Designing a minibinder against a TRASH domain-containing protein from Thermoprotei

Target sequence: MKIIVNGKEAGTKETGCAICGSDWGSYYAKVDGEELFFCCDICAKEFSNMIQEVKNRTNWNKIDEVNIRGNWSMGRHVMARSGVQRYYFYITFDEDGNIRTFKPE

Starting binder sequence: GMADRIAEFFEGMLAHMEGEEAELVSDAKKKIMKAMKKGKGAAKKALREVIEEFKEKAPKKRKHLFHEMVAQLKDWIEELEQ

All structures and effects on binding described here are computed estimates, and none has been tested by experiment.

Trial 1. What do K63M and K74R, both in helix 4, do to the starting binder? Result: The modelled interaction gets much weaker. In the starting design, Lys63 rests against the target's Cys40 and Lys74 forms a salt bridge with the target's Asp23. The variant cannot be placed reliably, so its contacts are unknown. Arginine keeps the positive charge while methionine removes it, but either mutation could be responsible. The starting design remains the current lead.

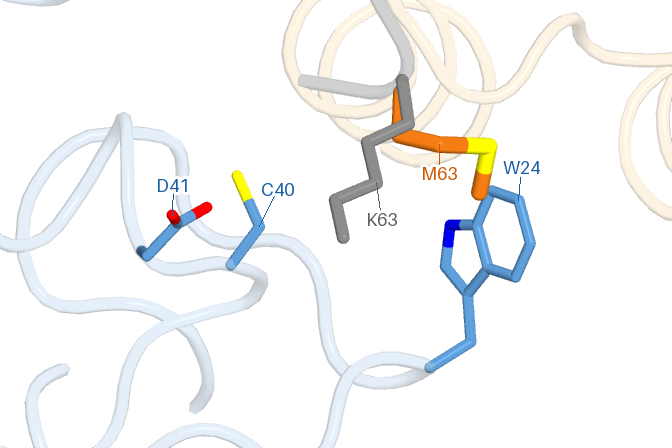
K63M is shown near the target's Trp24, Cys40 and Asp41, with the old side chain gray, the new one orange and target residues blue. Only one of the repeated predictions is pictured each time, with dashes for its possible hydrogen bonds; the text counts only contacts that most of the models share.

Trial 2. How does the binder fare with H16L in helix 1 and E68A in helix 4? Result: It is a far poorer predicted binder and is set aside. The binder's His16 lies against the target's Trp72 and Ser73. Its Glu68 touches the target's Cys20 and Asn71, hydrogen-bonds to the Trp72 backbone and forms a salt bridge with Arg76. Alanine can supply neither polar link, which may explain why no dependable pose emerges, though H16L could contribute.

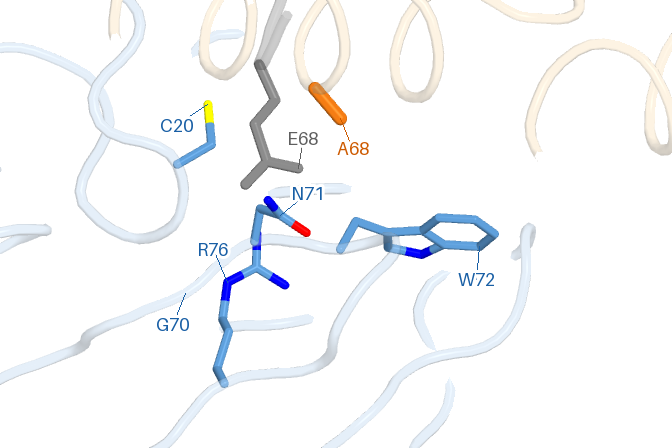
E68A is shown with the target's Cys20, Asn71, Trp72 and Arg76.

Trial 3. What follows from combining F9L, K55A, K63S and E68A? Result: A large predicted loss leaves the current lead in place. The binder's Phe9, Lys55 and Lys63 normally meet the target's Asn71, Trp24 and Cys40, respectively. All get smaller side chains, and position 68 again loses its acidic group. Trimming so widely plausibly leaves too little to hold the binder, whose placement becomes uncertain.

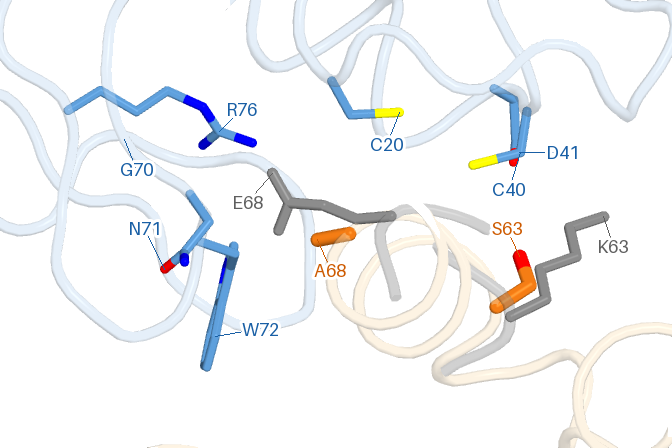
E68A and K63S are shown with target residues including Cys40, Trp72 and Arg76.

Trial 4. What is the effect of F9W, K55D, R62E and L65E? Result: The set is predicted to be very harmful and is dropped. In the current lead, the loop residue Arg62 pairs with the target's Glu95, while Leu65 and Lys55 lean on the target's Trp72 and Trp24. Acids here would likely repel Glu95 and sit poorly against the rings, and F9W adds bulk beside the target's Asn71. With no trustworthy pose, these remain inferences.

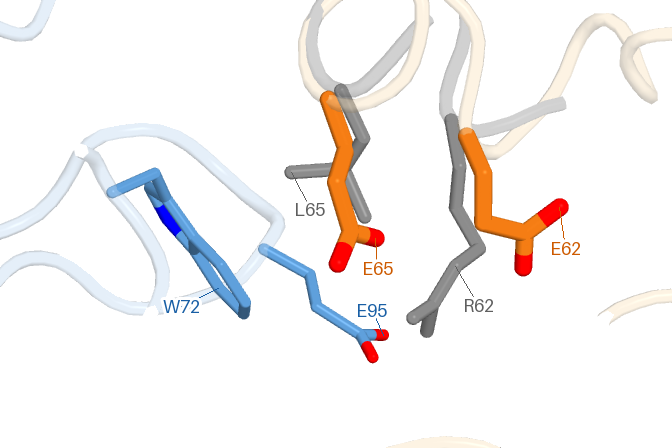
L65E and R62E are shown with the target's Trp72 and Glu95.

Trial 5. How do V50A in helix 3 and H64F in helix 4 compare with the current lead? Result: The modelled interaction gets stronger, and both mutations are carried forward. The binder's His64 touches only the target's Ile42, whereas Phe64 also reaches Trp72 and Glu95. A nonpolar ring probably suits the space between isoleucine and tryptophan. The binder's Lys63 also shifts from the target's Cys40 to Trp24. Position 50 has no lasting contact before or after, but an indirect effect cannot be excluded.

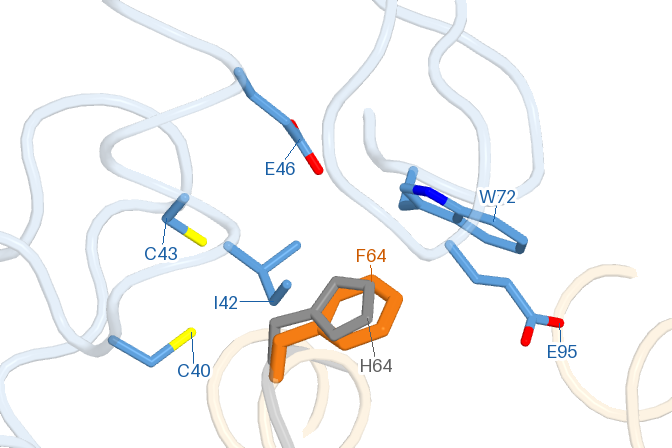
H64F is shown with target residues including Ile42, Trp72 and Glu95.

Trial 6. What does M13H, in helix 1, do by itself? Result: It is predicted to be helpful and joins the current lead. Like methionine, the binder's His13 sits against the target's Asn71 and Ser73, but it adds a hydrogen bond to Ser73. A compact ring with polar nitrogens seems well matched to this polar loop. Elsewhere, the binder's Arg62 gains packing against the target's Glu95.

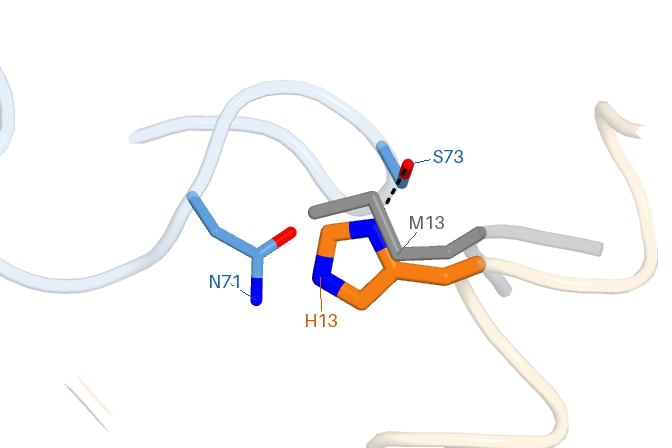
M13H is shown with the target's Asn71 and Ser73.

Trial 7. Where do H13M, L47M, F64H and E68D leave the design? Result: It scores far below the current lead, and none is kept. Met13 loses the hydrogen bond to the target's Ser73 and the contact with Asn71. His64 keeps the target's Ile42 but trades Trp72 for Glu95. The shorter Asp68 retains its links to the target's Trp72 backbone and Arg76 but no longer reaches Cys20. Position 47 stays off the interface. Reversing the earlier changes at 13 and 64 probably accounts for part of the loss.

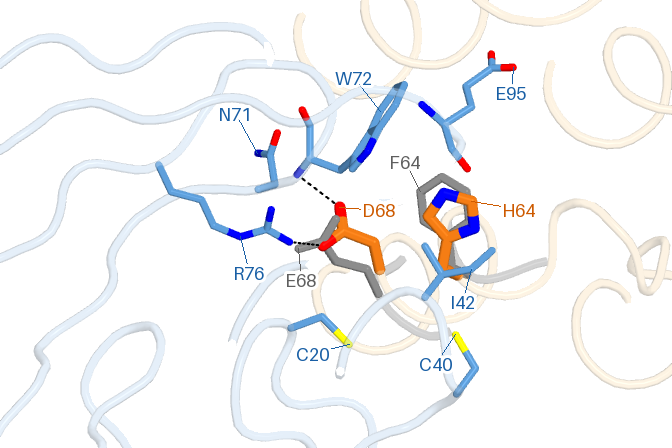
E68D and F64H are shown with target residues including Cys20, Ile42, Trp72 and Arg76.

Trial 8. What happens with F66V alone, in helix 4? Result: The variant is a poorer predicted binder, so Phe66 stays. Both side chains touch the target's Trp24, and the variant even gains a contact between its Phe9 and the target's Asn71, so the contacts do not explain the loss. Valine may cover the tryptophan less fully, or its branched shape may suit the helix less well.

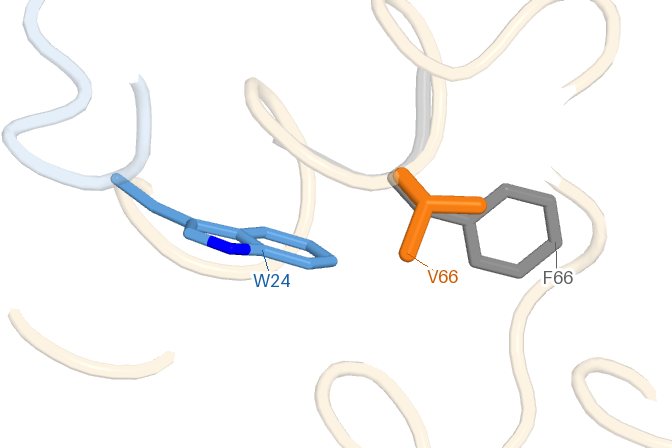
F66V is shown beside the target's Trp24.

Trial 9. How does the binder respond to D75N, in helix 4? Result: The mutation is predicted to be harmless, but brings no clear gain and is not adopted here. The salt bridge from the binder's Asp75 to the target's Lys8 becomes a hydrogen bond from Asn75. A neutral polar partner appears sufficient, perhaps because the binder's Glu78 still offers that lysine a negative charge.

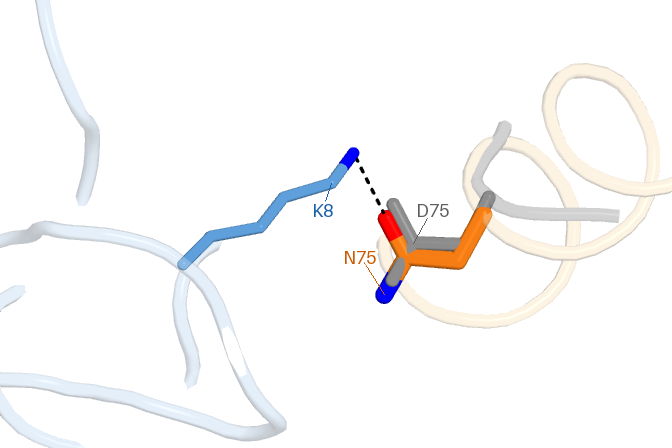
D75N is shown beside the target's Lys8.

Trial 10. What comes of G12Q, F64Y, E68F and E78D together? Result: The modelled interaction becomes much weaker, and the current lead stands. The binder's Gly12, which just grazes the target's Ser73 and Met74, acquires a side chain. Phe64 gains a hydroxyl near the target's Ile42 and Trp72, and the acid paired with the target's Lys8 is shortened. Phe68 cannot form a salt bridge with the target's Arg76, making it a likely culprit, but the pose is too uncertain to tell.

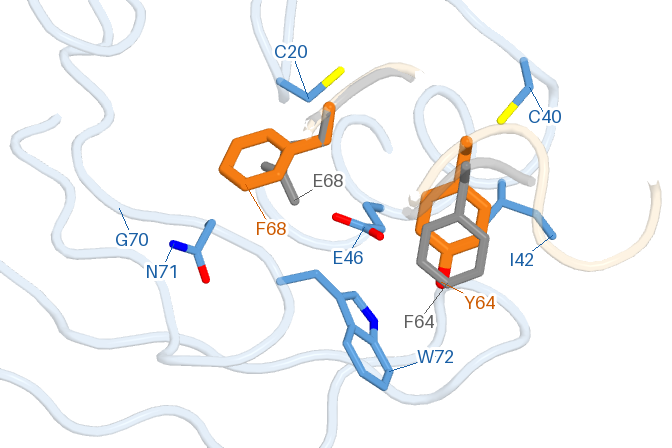
F64Y and E68F are shown near the target's Cys20, Ile42 and Trp72, with the variant laid onto the earlier design's pose.

Trial 11. What do V70A and K74A, both in helix 4, do? Result: They bring a predicted loss and are not kept. Ala70 still touches the target's Trp24, but Ala74 cannot replace the lysine's salt bridge to the target's Asp23. The binder's His67 also loses its hydrogen bond to the Trp24 backbone, and its His16 leaves the target's Trp72. The trimmed side chains may have helped seat the helix, though their separate roles are unresolved.

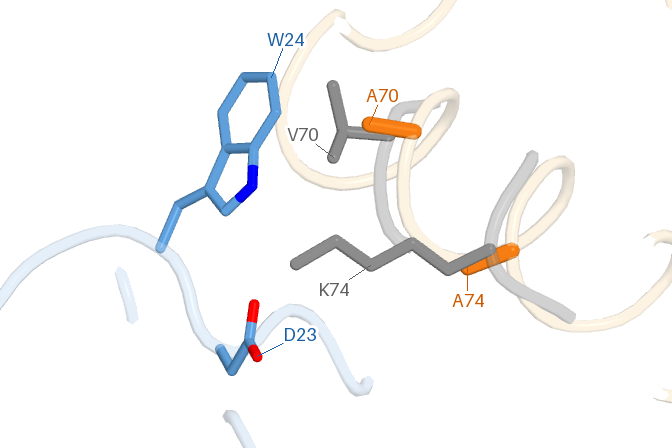
V70A and K74A are shown with the target's Asp23 and Trp24.

Trial 12. How do L47M, E52A and F54I in helix 3 fare alongside D75N? Result: The variant scores above the current lead and replaces it. Positions 47 and 52 make no stable target contact, and Ile54, like phenylalanine before it, only brushes the target's Trp24. Asn75 again hydrogen-bonds to the target's Lys8. The binder's Glu8, Phe9 and Lys63 pick up the target's Met74, Asn71 and Cys40, while His13 and His16 lose packing against Ser73. Since D75N alone makes little difference, the helix 3 mutations may help by subtly repositioning the binder.

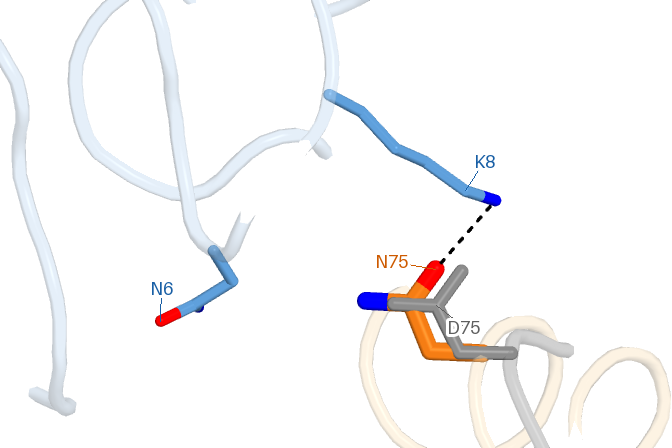
D75N is shown with the target's Asn6 and Lys8.

Trial 13. What is the effect of E11D, L14I and H16Y, all in helix 1? Result: This is a better predicted binder and becomes the current lead. Tyr16 takes over the histidine's contact with the target's Trp72, and the binder's His13 settles back against the target's Ser73. Positions 11 and 14 remain clear of the target. The larger aromatic ring may cover the tryptophan better, but H16Y is not tested alone.

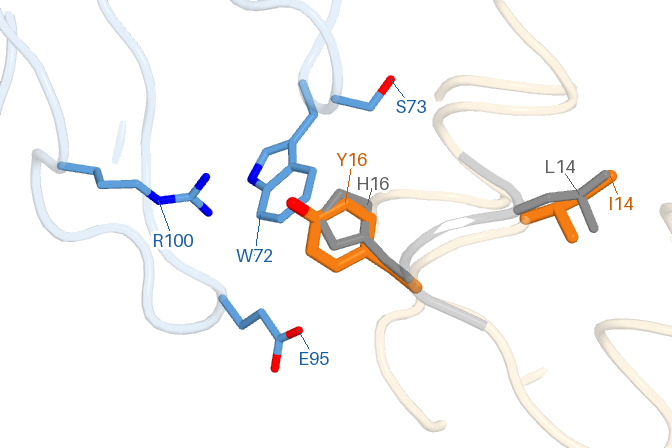
H16Y and L14I are shown with the target's Trp72, Ser73, Glu95 and Arg100.

Trial 14. What happens with G12S, K55W, P59I and R62Y? Result: A large predicted loss rules the set out. Tyrosine cannot reproduce the salt bridge from the binder's Arg62 to the target's Glu95. Tryptophan adds bulk at position 55, beside the target's Trp24, and serine enlarges position 12, close to the target's Ser73. Pro59 makes no lasting contact but may shape the binder's loop. No credible pose emerges to separate these possibilities.

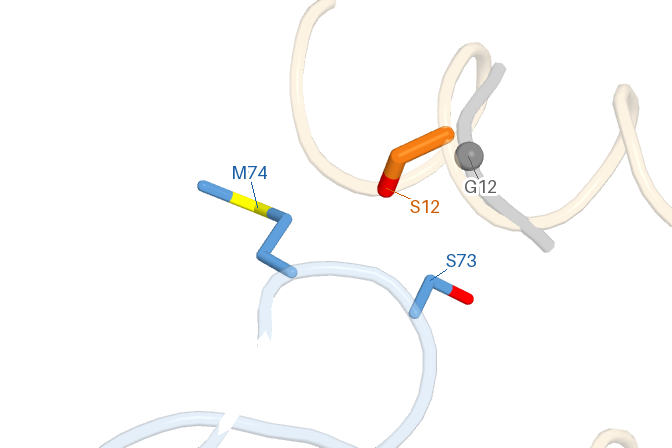
G12S is shown with the target's Ser73 and Met74.

Trial 15. How does the pair K55L and F64E fare? Result: It is predicted to be very harmful and is discarded. The binder's Phe64 nestles among the target's Ile42, Trp72 and Glu95, so glutamate would put a negative charge beside nonpolar groups and another acid. That mismatch is a plausible cause, although Leu55 also replaces the lysine lying against the target's Trp24, and the variant has no reliable placement.

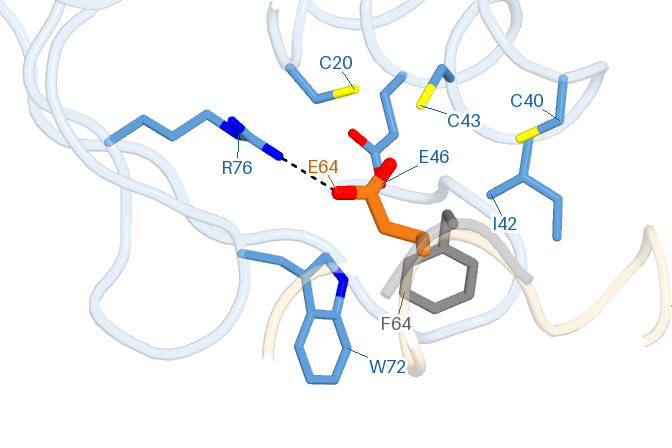
F64E is shown with target residues including Ile42, Trp72 and Arg76.

Trial 16. What do H13T, K63L and H67F do together? Result: The variant scores far below the current lead, which is retained. Thr13 only skims the target's Ser73, losing the hydrogen bond and the Asn71 contact. Leu63 leaves the target's Cys40 and just grazes Trp24. Phe67 keeps the backbone hydrogen bond to the target's Ser22 and adds Gly25 and Cys40 to its Trp24 and Cys39 contacts, but cannot hydrogen-bond to the Trp24 backbone as histidine does. Broader packing apparently fails to offset the lost interactions.

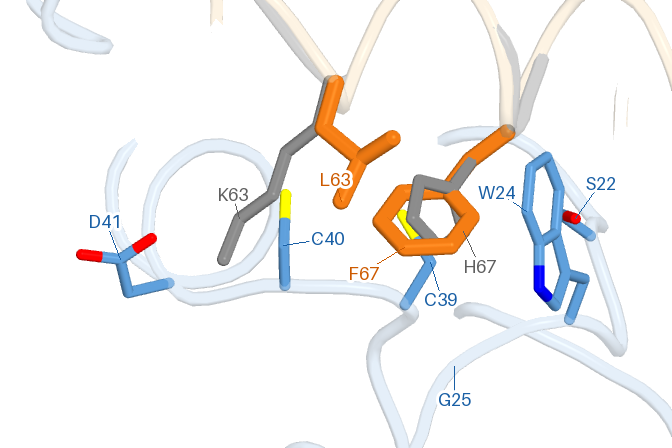
H67F and K63L are shown with target residues including Ser22, Trp24, Cys39 and Cys40.

Trial 17. What follows from H13Y, Y16I and L65V? Result: The modelled interaction weakens sharply, so none is adopted. Tyr13 lies against the target's Trp72 and Ser73 and hydrogen-bonds to their backbone, but gives up Asn71. Ile16 still touches Trp72, though without an aromatic ring, and the shorter Val65 loses hold of it. Poorer coverage of this tryptophan may outweigh the new hydrogen bonding, or tyrosine may simply fit position 13 less well.

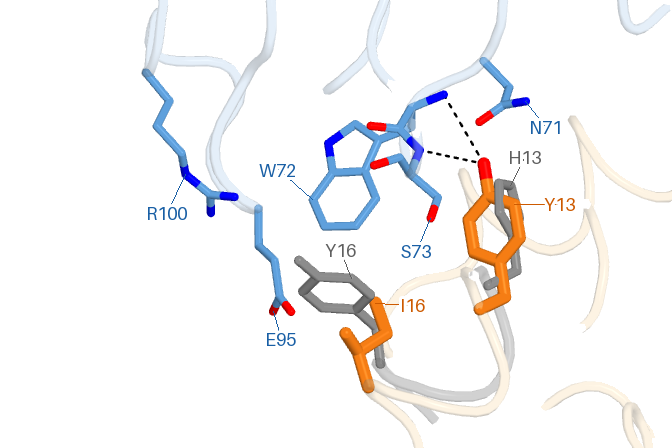
H13Y and Y16I are shown with target residues including Asn71, Trp72 and Ser73.

Trial 18. How does the design respond to R5K, H13M and F64H? Result: It is a much poorer predicted binder, and the current lead is unchanged. Met13 loses the target's Asn71 and the hydrogen bond to Ser73, which it now only brushes. Position 5 stays off the interface. His64 keeps the target's Ile42, Trp72 and Glu95 and adds a hydrogen bond to Trp72, while the binder's Lys63 gains a salt bridge to the target's Asp41. These additions do not rescue the variant, consistent with the importance of His13 seen in trial 6.

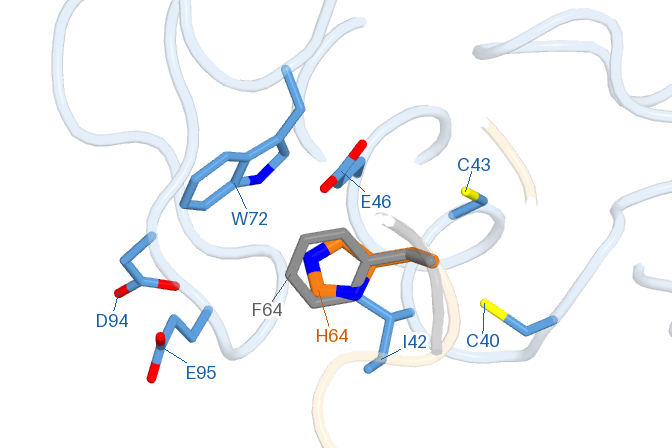
F64H is shown with target residues including Ile42, Trp72 and Glu95.

Trial 19. What comes of K55F, H67F and E68M? Result: The outcome is a large predicted loss, and the set is dropped. Phe67 and Met68 lack the polar groups that link the binder to the target's Trp24 backbone, Trp72 backbone and Arg76, while Phe55 replaces the lysine beside Trp24. Removing neighboring polar anchors probably unsettles helix 4, though the variant cannot be positioned well enough to confirm this.

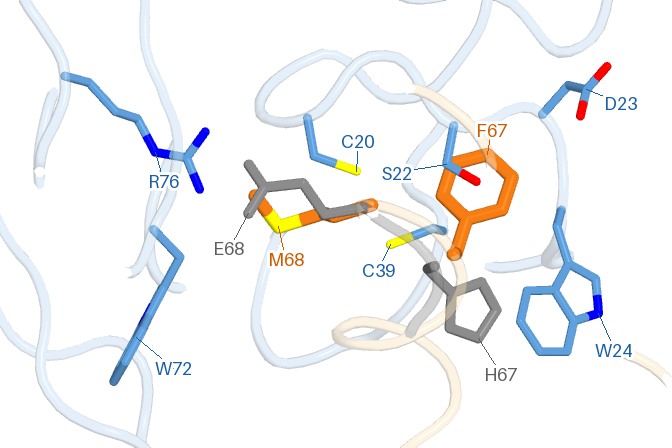
H67F and E68M are shown near the target's Trp24, Trp72 and Arg76, with the variant laid onto the earlier design's pose.

The best design overall comes from trial 13. It carries E11D, M13H, L14I, H16Y, L47M, V50A, E52A, F54I, H64F and D75N, and is a far better predicted binder than the starting design, with a confidently modelled interface.

Final binder sequence: GMADRIAEFFDGHIAYMEGEEAELVSDAKKKIMKAMKKGKGAAKKAMREAIAEIKEKAPKKRKFLFHEMVAQLKNWIEELEQ

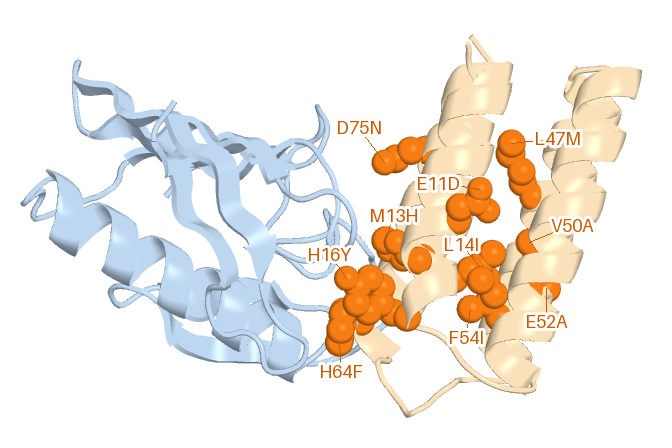
The whole final complex is shown with the target pale blue, the binder pale orange and the side chains that differ from the start as orange spheres.

What does this target want from a binder? The predictions favor polar anchors in helix 4: His67 hydrogen-bonded to the target's Ser22 and Trp24 backbone, and Glu68 linked to the target's Trp72 backbone and Arg76. Every variant that alters either fares much worse, though always with other mutations present. The clearest single gain is histidine at binder position 13, hydrogen-bonded to the target's Ser73.

They also favor well-covered target tryptophans. The binder's Phe64, Leu65 and Tyr16 supply aromatic or nonpolar surface around Trp72, with Phe64 also reaching Ile42. Its Ile54, Lys55 and Val70 lie against Trp24, and phenylalanine is preferred to valine at nearby position 66. Around these sites, the binder's Arg62, Lys74 and Glu78 complement the target's Glu95, Asp23 and Lys8, while position 75 accepts either aspartate or asparagine.

The predictions argue against acids at binder positions 55, 62, 64 and 65, against trimming side chains around the tryptophans, and against exchanging the polar anchors for nonpolar bulk. Most of these cautions come from combined mutations, so they are less certain for any one position.